Interface edits in a minibinder against an archaeal uracil-DNA glycosylase-like protein

The binder covered a largely nonpolar helical surface of its target, together with neighbouring loops and the edge of a strand. The target was a uracil-DNA glycosylase-like domain-containing protein from a Thorarchaeota archaeon, and the 63-residue binder met it mainly through two helices. All structures and outcomes described here were computed, and none was checked by experiment.

Target sequence: MNLTELDRQAAVCNLCELHKNQNKPVFAKGSEASKIIVCGMCPGPDENKIGTPFVGKAGEILDEIFKNAFGDFVPALNIYVTNLVKCFVPPGTTLESRWMDTCLPYFIVQLKLINPRIVVALGKDVSNFLLNNDLPMKNMRGKIFDYIGDIKLLSTYHPSYLARGGGVKHKQFSTVVEDFKKVYKYM

Starting binder sequence: HLTPEERREITEIARIALEFRADAIQNSGSEESRRNARNAMRRIADRYEGVSPELVAYYRGFL

Here is the predicted structure of the unmutated complex.
Amino acid sequence: MNLTELDRQAAVCNLCELHKNQNKPVFAKGSEASKIIVCGMCPGPDENKIGTPFVGKAGEILDEIFKNAFGDFVPALNIYVTNLVKCFVPPGTTLESRWMDTCLPYFIVQLKLINPRIVVALGKDVSNFLLNNDLPMKNMRGKIFDYIGDIKLLSTYHPSYLARGGGVKHKQFSTVVEDFKKVYKYM
Amino acid sequence: HLTPEERREITEIARIALEFRADAIQNSGSEESRRNARNAMRRIADRYEGVSPELVAYYRGFL
Repeated sequence: MNLTELDRQAAVCNLCELHKNQNKPVFAKGSEASKIIVCGMCPGPDENKIGTPFVGKAGEILDEIFKNAFGDFVPALNIYVTNLVKCFVPPGTTLESRWMDTCLPYFIVQLKLINPRIVVALGKDVSNFLLNNDLPMKNMRGKIFDYIGDIKLLSTYHPSYLARGGGVKHKQFSTVVEDFKKVYKYM
Repeated sequence: HLTPEERREITEIARIALEFRADAIQNSGSEESRRNARNAMRRIADRYEGVSPELVAYYRGFL
């Protein structure tokens, strides 16, 4: 099993009902040699149209975060970007744990194949799911946890939270940039 | 409804994920990391029991 084969399997997966709403399954972007995985929750409308994660407004903000934390050239070599759920979830839909449980094997096999040093969990729901807790964001954001094996996990705000409050002008934009600077040493 | 081929492919992805987690439980350095690996295995096992009971029964022995 390699990432290309895993991507193909995710693209044709029909185990849960989300596949019926997909224009394209959204797997990942970045190199399999990456030391950092950045993990969001699910694809939105722009991602569903294009077939790539983080290409909408939240994706533009994420690119600005990477630029401010790491510079322009580093993300292409060291950062792999994916979502916990690979299929489109329409805006305003309450995410169900059964969707995350169904899709979890794909994320776990991504961890196995990439063997990152650290995962960046974007937002409260991803952080709570991966760490099996119900902590508020204030108690997780900016902290580095032991995750699985030697893999670490950093929790921070999801870029969509920043998008709703002015994007790069959001009062928490620099907070997220500083959180991402903490993972630079894992590159 | 899954075809036999779809079931086989989905079961293989789950098997690889469960195997990786079993290794992490046995070889992990911290209790926090072992708990996270156990939780991931439990979630996959509970969700995939209807897909492959035999696979799930095997890996539940590592929890």

Each step edited the reference, meaning the best design so far, and was compared with it. Residues belong to the binder unless assigned to the target.

Step 1 combined I10Q, I16E and E32Q and was predicted to be very harmful. In the first helix, Q10 kept the contact of I10 with target L15 and also reached target C13. I16 had lain against target M1, V109 and K112, whereas E16 formed a salt bridge with that lysine but left the valine. In the second helix, Q32 removed a like-charge pairing with target D146 but only grazed it. Y48 and V51 also lost contacts. Better charge matching may not have repaid the lost nonpolar contact, although no edit was isolated.

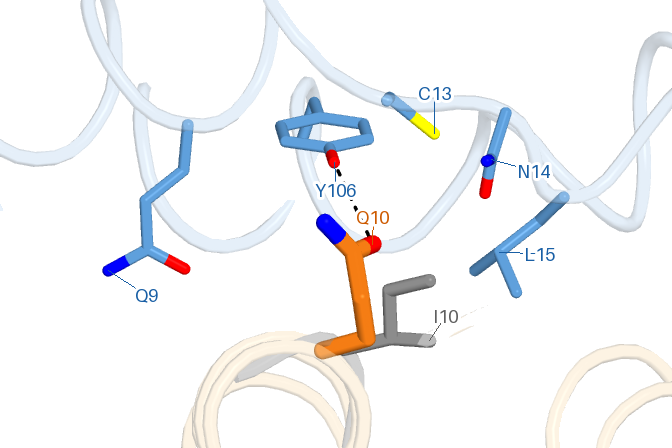
I10Q near target Q9, C13, N14, L15 and Y106, with the old side chain in gray, the new one in orange and target residues in blue. Here and below, any dashes link polar atoms that lie close in one sampled model; a bond that most other predictions lack is treated as absent in the text.

In step 2, I13K with I16E gave much lower predicted affinity. I13 had nestled among target M1, L6, Q9, P105 and Y106, next to the patch covered by I16. The variant could not be placed reliably, so its contacts were unknown. Putting charges on this mostly nonpolar surface was a plausible cause.

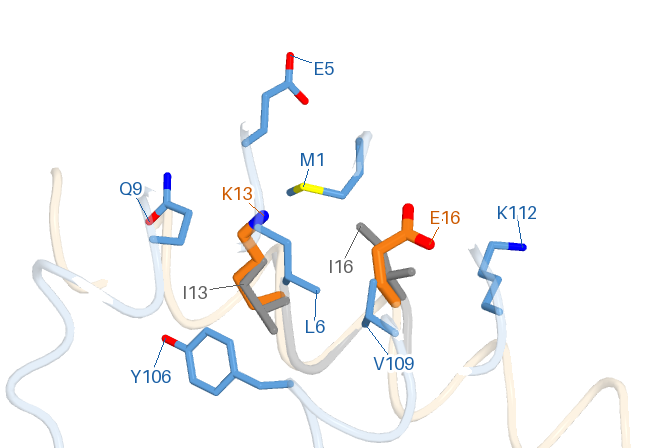
I13K and I16E, overlaid on the reference pose, near target M1, L6, Y106, V109 and K112.

Step 3 introduced L2I and E32L, and predicted affinity fell sharply. Near the N-terminus, I2 touched target L15 more firmly than L2 had, while L32 lay against target F145 and D146 without the glutamate's charge. I13 lost target M1, and S33 lost target I148. These mixed changes did not readily explain so large a drop.

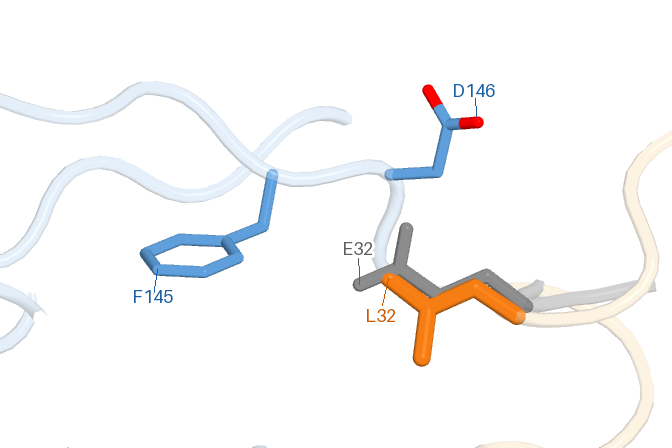
E32L beside target F145 and D146.

The edits of step 4, E32K, N36L and Y48L, were together predicted to be strongly harmful. No dependable pose emerged. In the reference, N36 had hydrogen-bonded to the backbone of target D146 and Y147, and Y48 to that of target T102. Leucine side chains can make neither bond, which may have outweighed any attraction between K32 and target D146.

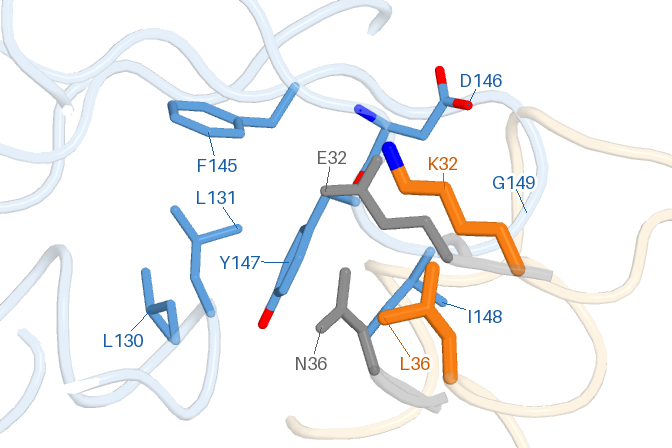
N36L and E32K, overlaid on the reference pose, near target F145, D146, Y147 and I148.

Step 5 paired I13K with S30T and gave far lower predicted affinity. The binder adopted a different pose, in which K13 hydrogen-bonded to target Q9 and still met target P105 and Y106, but no longer M1 or L6. In the loop between the helices, T30 lost the serine's hydrogen bond to target D146. As in step 2, lysine seemed a poor match for the nonpolar site, though it again had a companion edit.

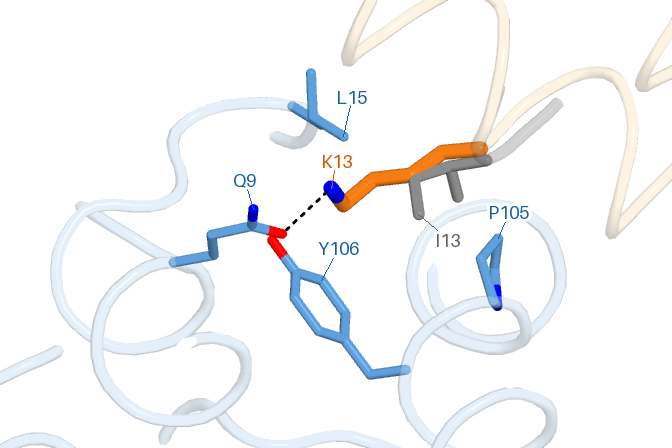
I13K near target Q9, L15, P105 and Y106, with the old binder overlaid on the new pose.

For step 6, F20R, S30A and Y48F were predicted to do severe harm. The binder's position became uncertain. F20 had rested on target I108 and K112, where arginine would bring a positive charge close to the lysine. The other edits removed the hydroxyls that had bonded to target D146 and T102. The contribution of each could not be separated.

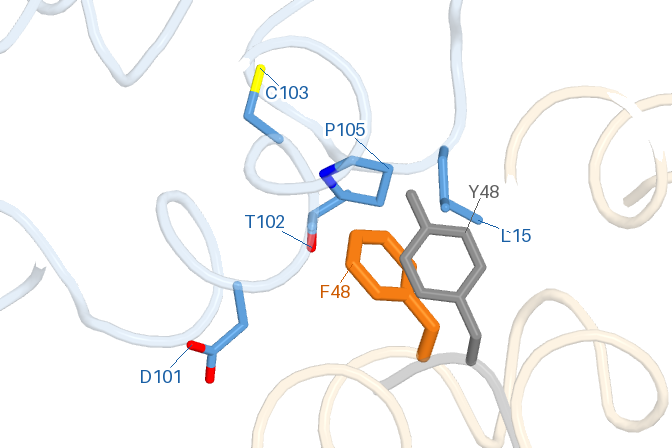
Y48F, overlaid on the reference pose, near target L15, D101, T102 and P105.

Step 7 made F20L, E32Q and S52A, a set predicted to be helpful. L20 retained the contacts with target I108 and K112, suggesting that an aromatic ring was unnecessary there. Q32 lay against target D146 without a like charge, and position 52 stayed off the interface. S33 gained a hydrogen bond to the backbone of target G149, while E9 and V51 lost contacts. No single edit could be credited, and all three entered the new reference.

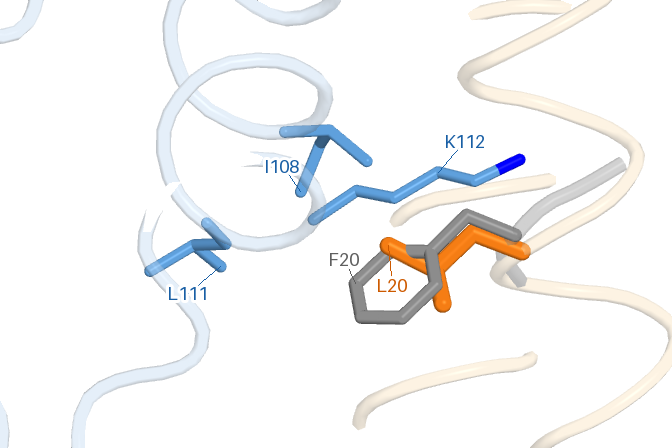
F20L near target I108, L111 and K112.

In step 8, I10Q, R47M and Y48F proved harmless in the model, with predicted affinity about unchanged. Q10 still met target L15. M47 lay along target R98, D101 and T102 but lacked the arginine's hydrogen bonds to target L15 and T102. F48 kept target L15 and P105 while losing T102, and N36 loosened its hold on the strand. Nonpolar contact may thus have substituted for hydrogen bonding here. The result also cast doubt on I10Q and Y48F as the causes of the earlier losses. The reference was retained.

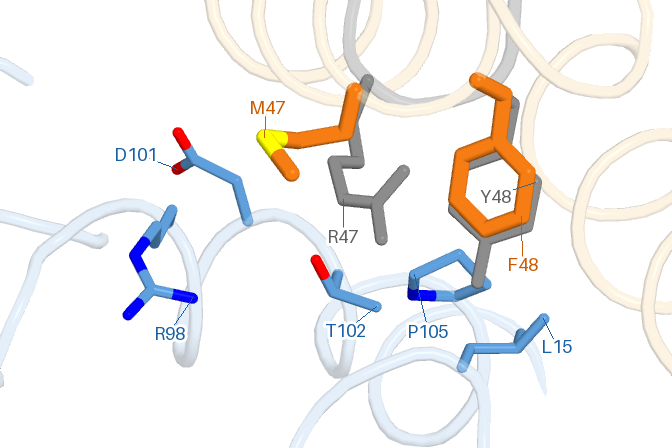
R47M and Y48F near target L15, R98, D101, T102 and P105.

V51P alone, in step 9, lowered predicted affinity greatly. V51, at the end of the second helix, had only brushed target L15, and P51 made no lasting contact. That small loss hardly accounted for the outcome. Proline lacks a backbone amide hydrogen and may have distorted the helix end.

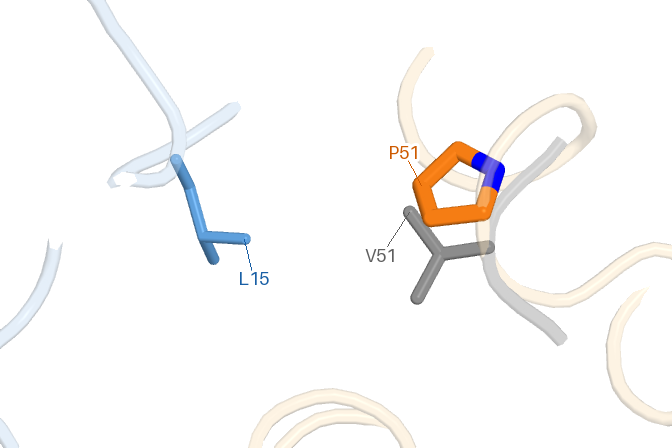
V51P near target L15.

Step 10 joined I16E to S30D and was predicted to be very harmful. The variant had no trustworthy placement. I16 had covered target M1 and V109, and S30 had hydrogen-bonded to target D146, which an aspartate would be expected to repel. I16E had now accompanied a large loss in three different combinations, making it a likely liability.

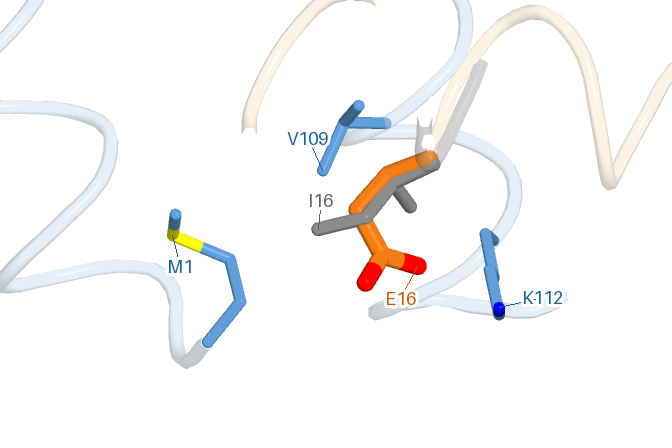
I16E, overlaid on the reference pose, near target M1, V109 and K112.

With L2E, S28P and N39E in step 11, predicted affinity was again much lower. E2 remained marginal to target N14 and L15, loop residue P28 lost a faint contact with target G149, and E39 met target N132 as N39 had. The contacts offered little explanation, although proline might have constrained the loop unfavourably.

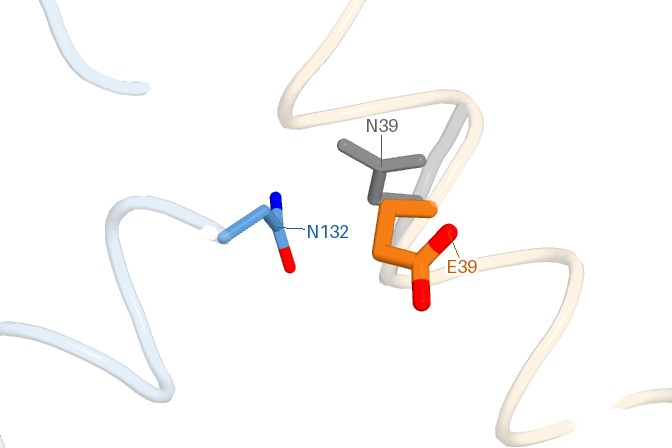
N39E beside target N132.

Step 12, the single edit A14L, raised predicted affinity. From the first helix, alanine had scarcely reached target P105, whereas leucine settled against it, and E9 regained contact with target Q9. The larger nonpolar side chain probably filled spare room beside the proline ring. This variant became the reference.

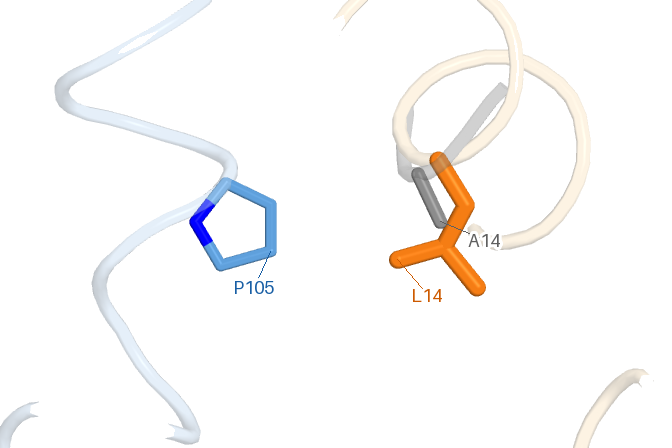
A14L beside target P105.

Q26N and A40F, tried in step 13, were predicted to be harmful. Position 26 made no persistent target contact in either form. In the second helix, A40 had only skirted target L104, I108 and I148, while F40 pressed against these and against target L130 and Y147. I16 and L20 gained contacts, D23 formed a salt bridge with target K112, and E9 lost target Q9. A more extensive interface was therefore not a better one, perhaps because the ring crowded the site or N26 suited the helix less well.

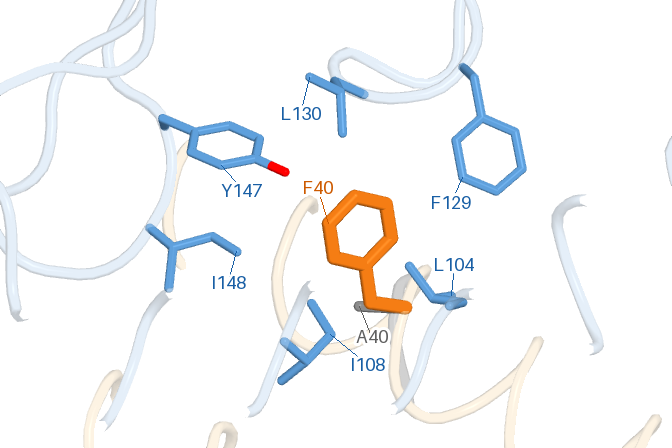
A40F among target L104, I108, L130, Y147 and I148.

In step 14, R21T and Q32E yielded higher predicted affinity. R21, in the first helix, had by then no stable target contact, and T21 lightly touched target I108. The restored E32 lay against target F145 and D146 and hydrogen-bonded to the latter's backbone despite their like charges. A24 reached target I148, I16 regained target K112, and S33 took over from N36 in bonding to the backbone of target Y147. A closer fit along the strand may have been responsible, through either edit. Both were carried forward.

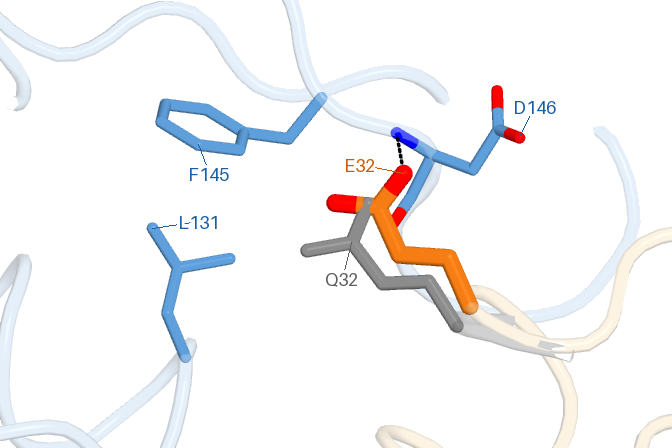
Q32E near target L131, F145 and D146.

Step 15 comprised E9D, A17M and I44R and was predicted to be highly harmful. D9 still met target Q9, and M17 still met target P105 and I108. In the second helix, however, I44 had sat on target L104 and P105, and R44 retained only a glancing contact with the leucine. The pose shifted, with L2, I13 and L20 losing contacts and E12 gaining target M1. A charge on this nonpolar patch, added bulk at position 17, or both may have displaced the binder.

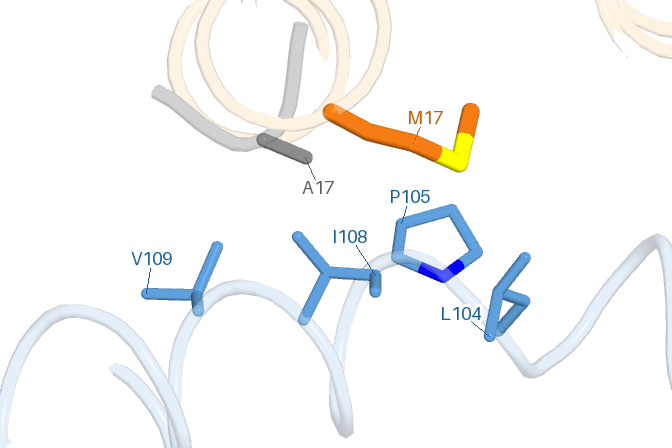
A17M near target L104, P105, I108 and V109.

The lone edit of step 16, I13V, was predicted to be harmless. Valine preserved the contacts with target L6, P105 and Y106 but not Q9. E12 reached target M1, and E9 formed a salt bridge with target R8 while approaching the like charge of target E5. Nonpolar character seemed to matter more here than exact size. The reference kept I13.

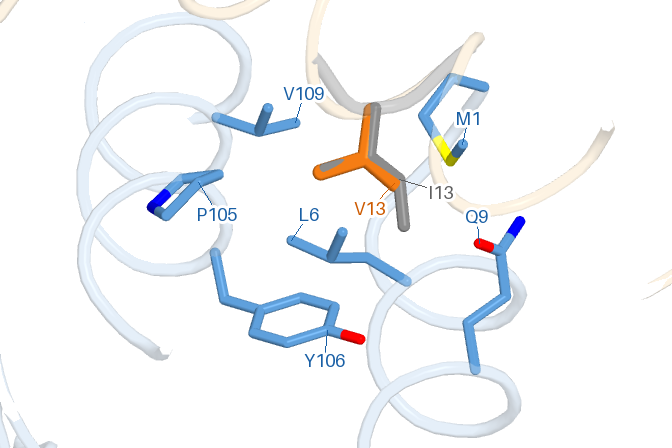
I13V near target L6, Q9, P105 and Y106.

Step 17 combined E12K and E32T and left predicted affinity essentially level. Position 12 barely reached target M1 with either charge. T32 still touched target D146 but gave up target F145 and the backbone hydrogen bond. New hydrogen bonds from E6 to target N14 and from N36 to the backbone of target Y147 may have offset this and the contacts lost by A24 and S30. Neither edit was adopted.

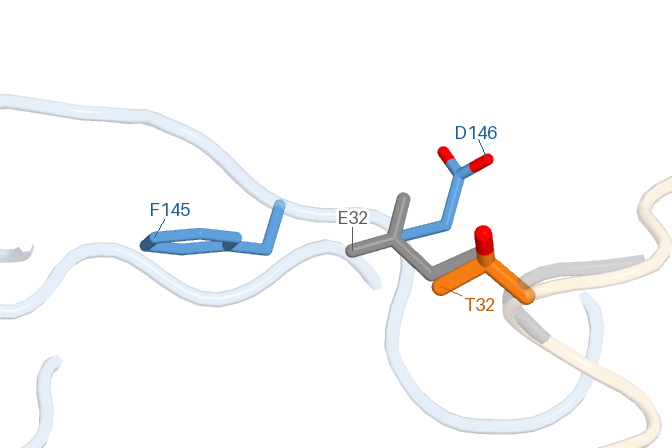
E32T beside target F145 and D146.

The best design overall was that of step 14. It differed from the start by A14L, F20L, R21T and S52A, and had a confidently modelled interface and much higher predicted affinity.

Final binder sequence: HLTPEERREITEILRIALELTADAIQNSGSEESRRNARNAMRRIADRYEGVAPELVAYYRGFL

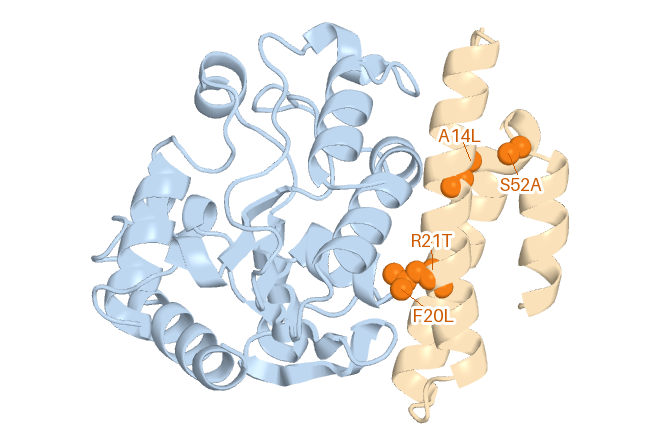
The final complex, with the target in pale blue, the binder in pale orange and side chains differing from the start as orange spheres.

Taken together, the predictions favoured nonpolar cover of the target surface around L104, P105, Y106, I108 and V109. This came from isoleucine or valine at binder position 13, leucine at 14 and 20, isoleucine at 16 and 44, and alanine at 17. Only A14L was shown to help on its own. At the target strand from F145 to I148, the favoured design used the polar side chains of S30, E32, S33 and N36 for hydrogen bonds, although position 32 also accommodated glutamine or threonine. At target D101 and T102, R43 supplied a salt bridge and R47 and Y48 supplied hydrogen bonds, but the latter pair could be methionine and phenylalanine without a clear predicted cost.

The predictions disfavoured proline at 51 and, on the less certain evidence of combined edits, charges at 13, 16, 20 and 44, replacement of S30 or N36, proline at 28, and bulky residues at 17 and 40. New salt bridges or additional contacts did not by themselves ensure higher predicted affinity.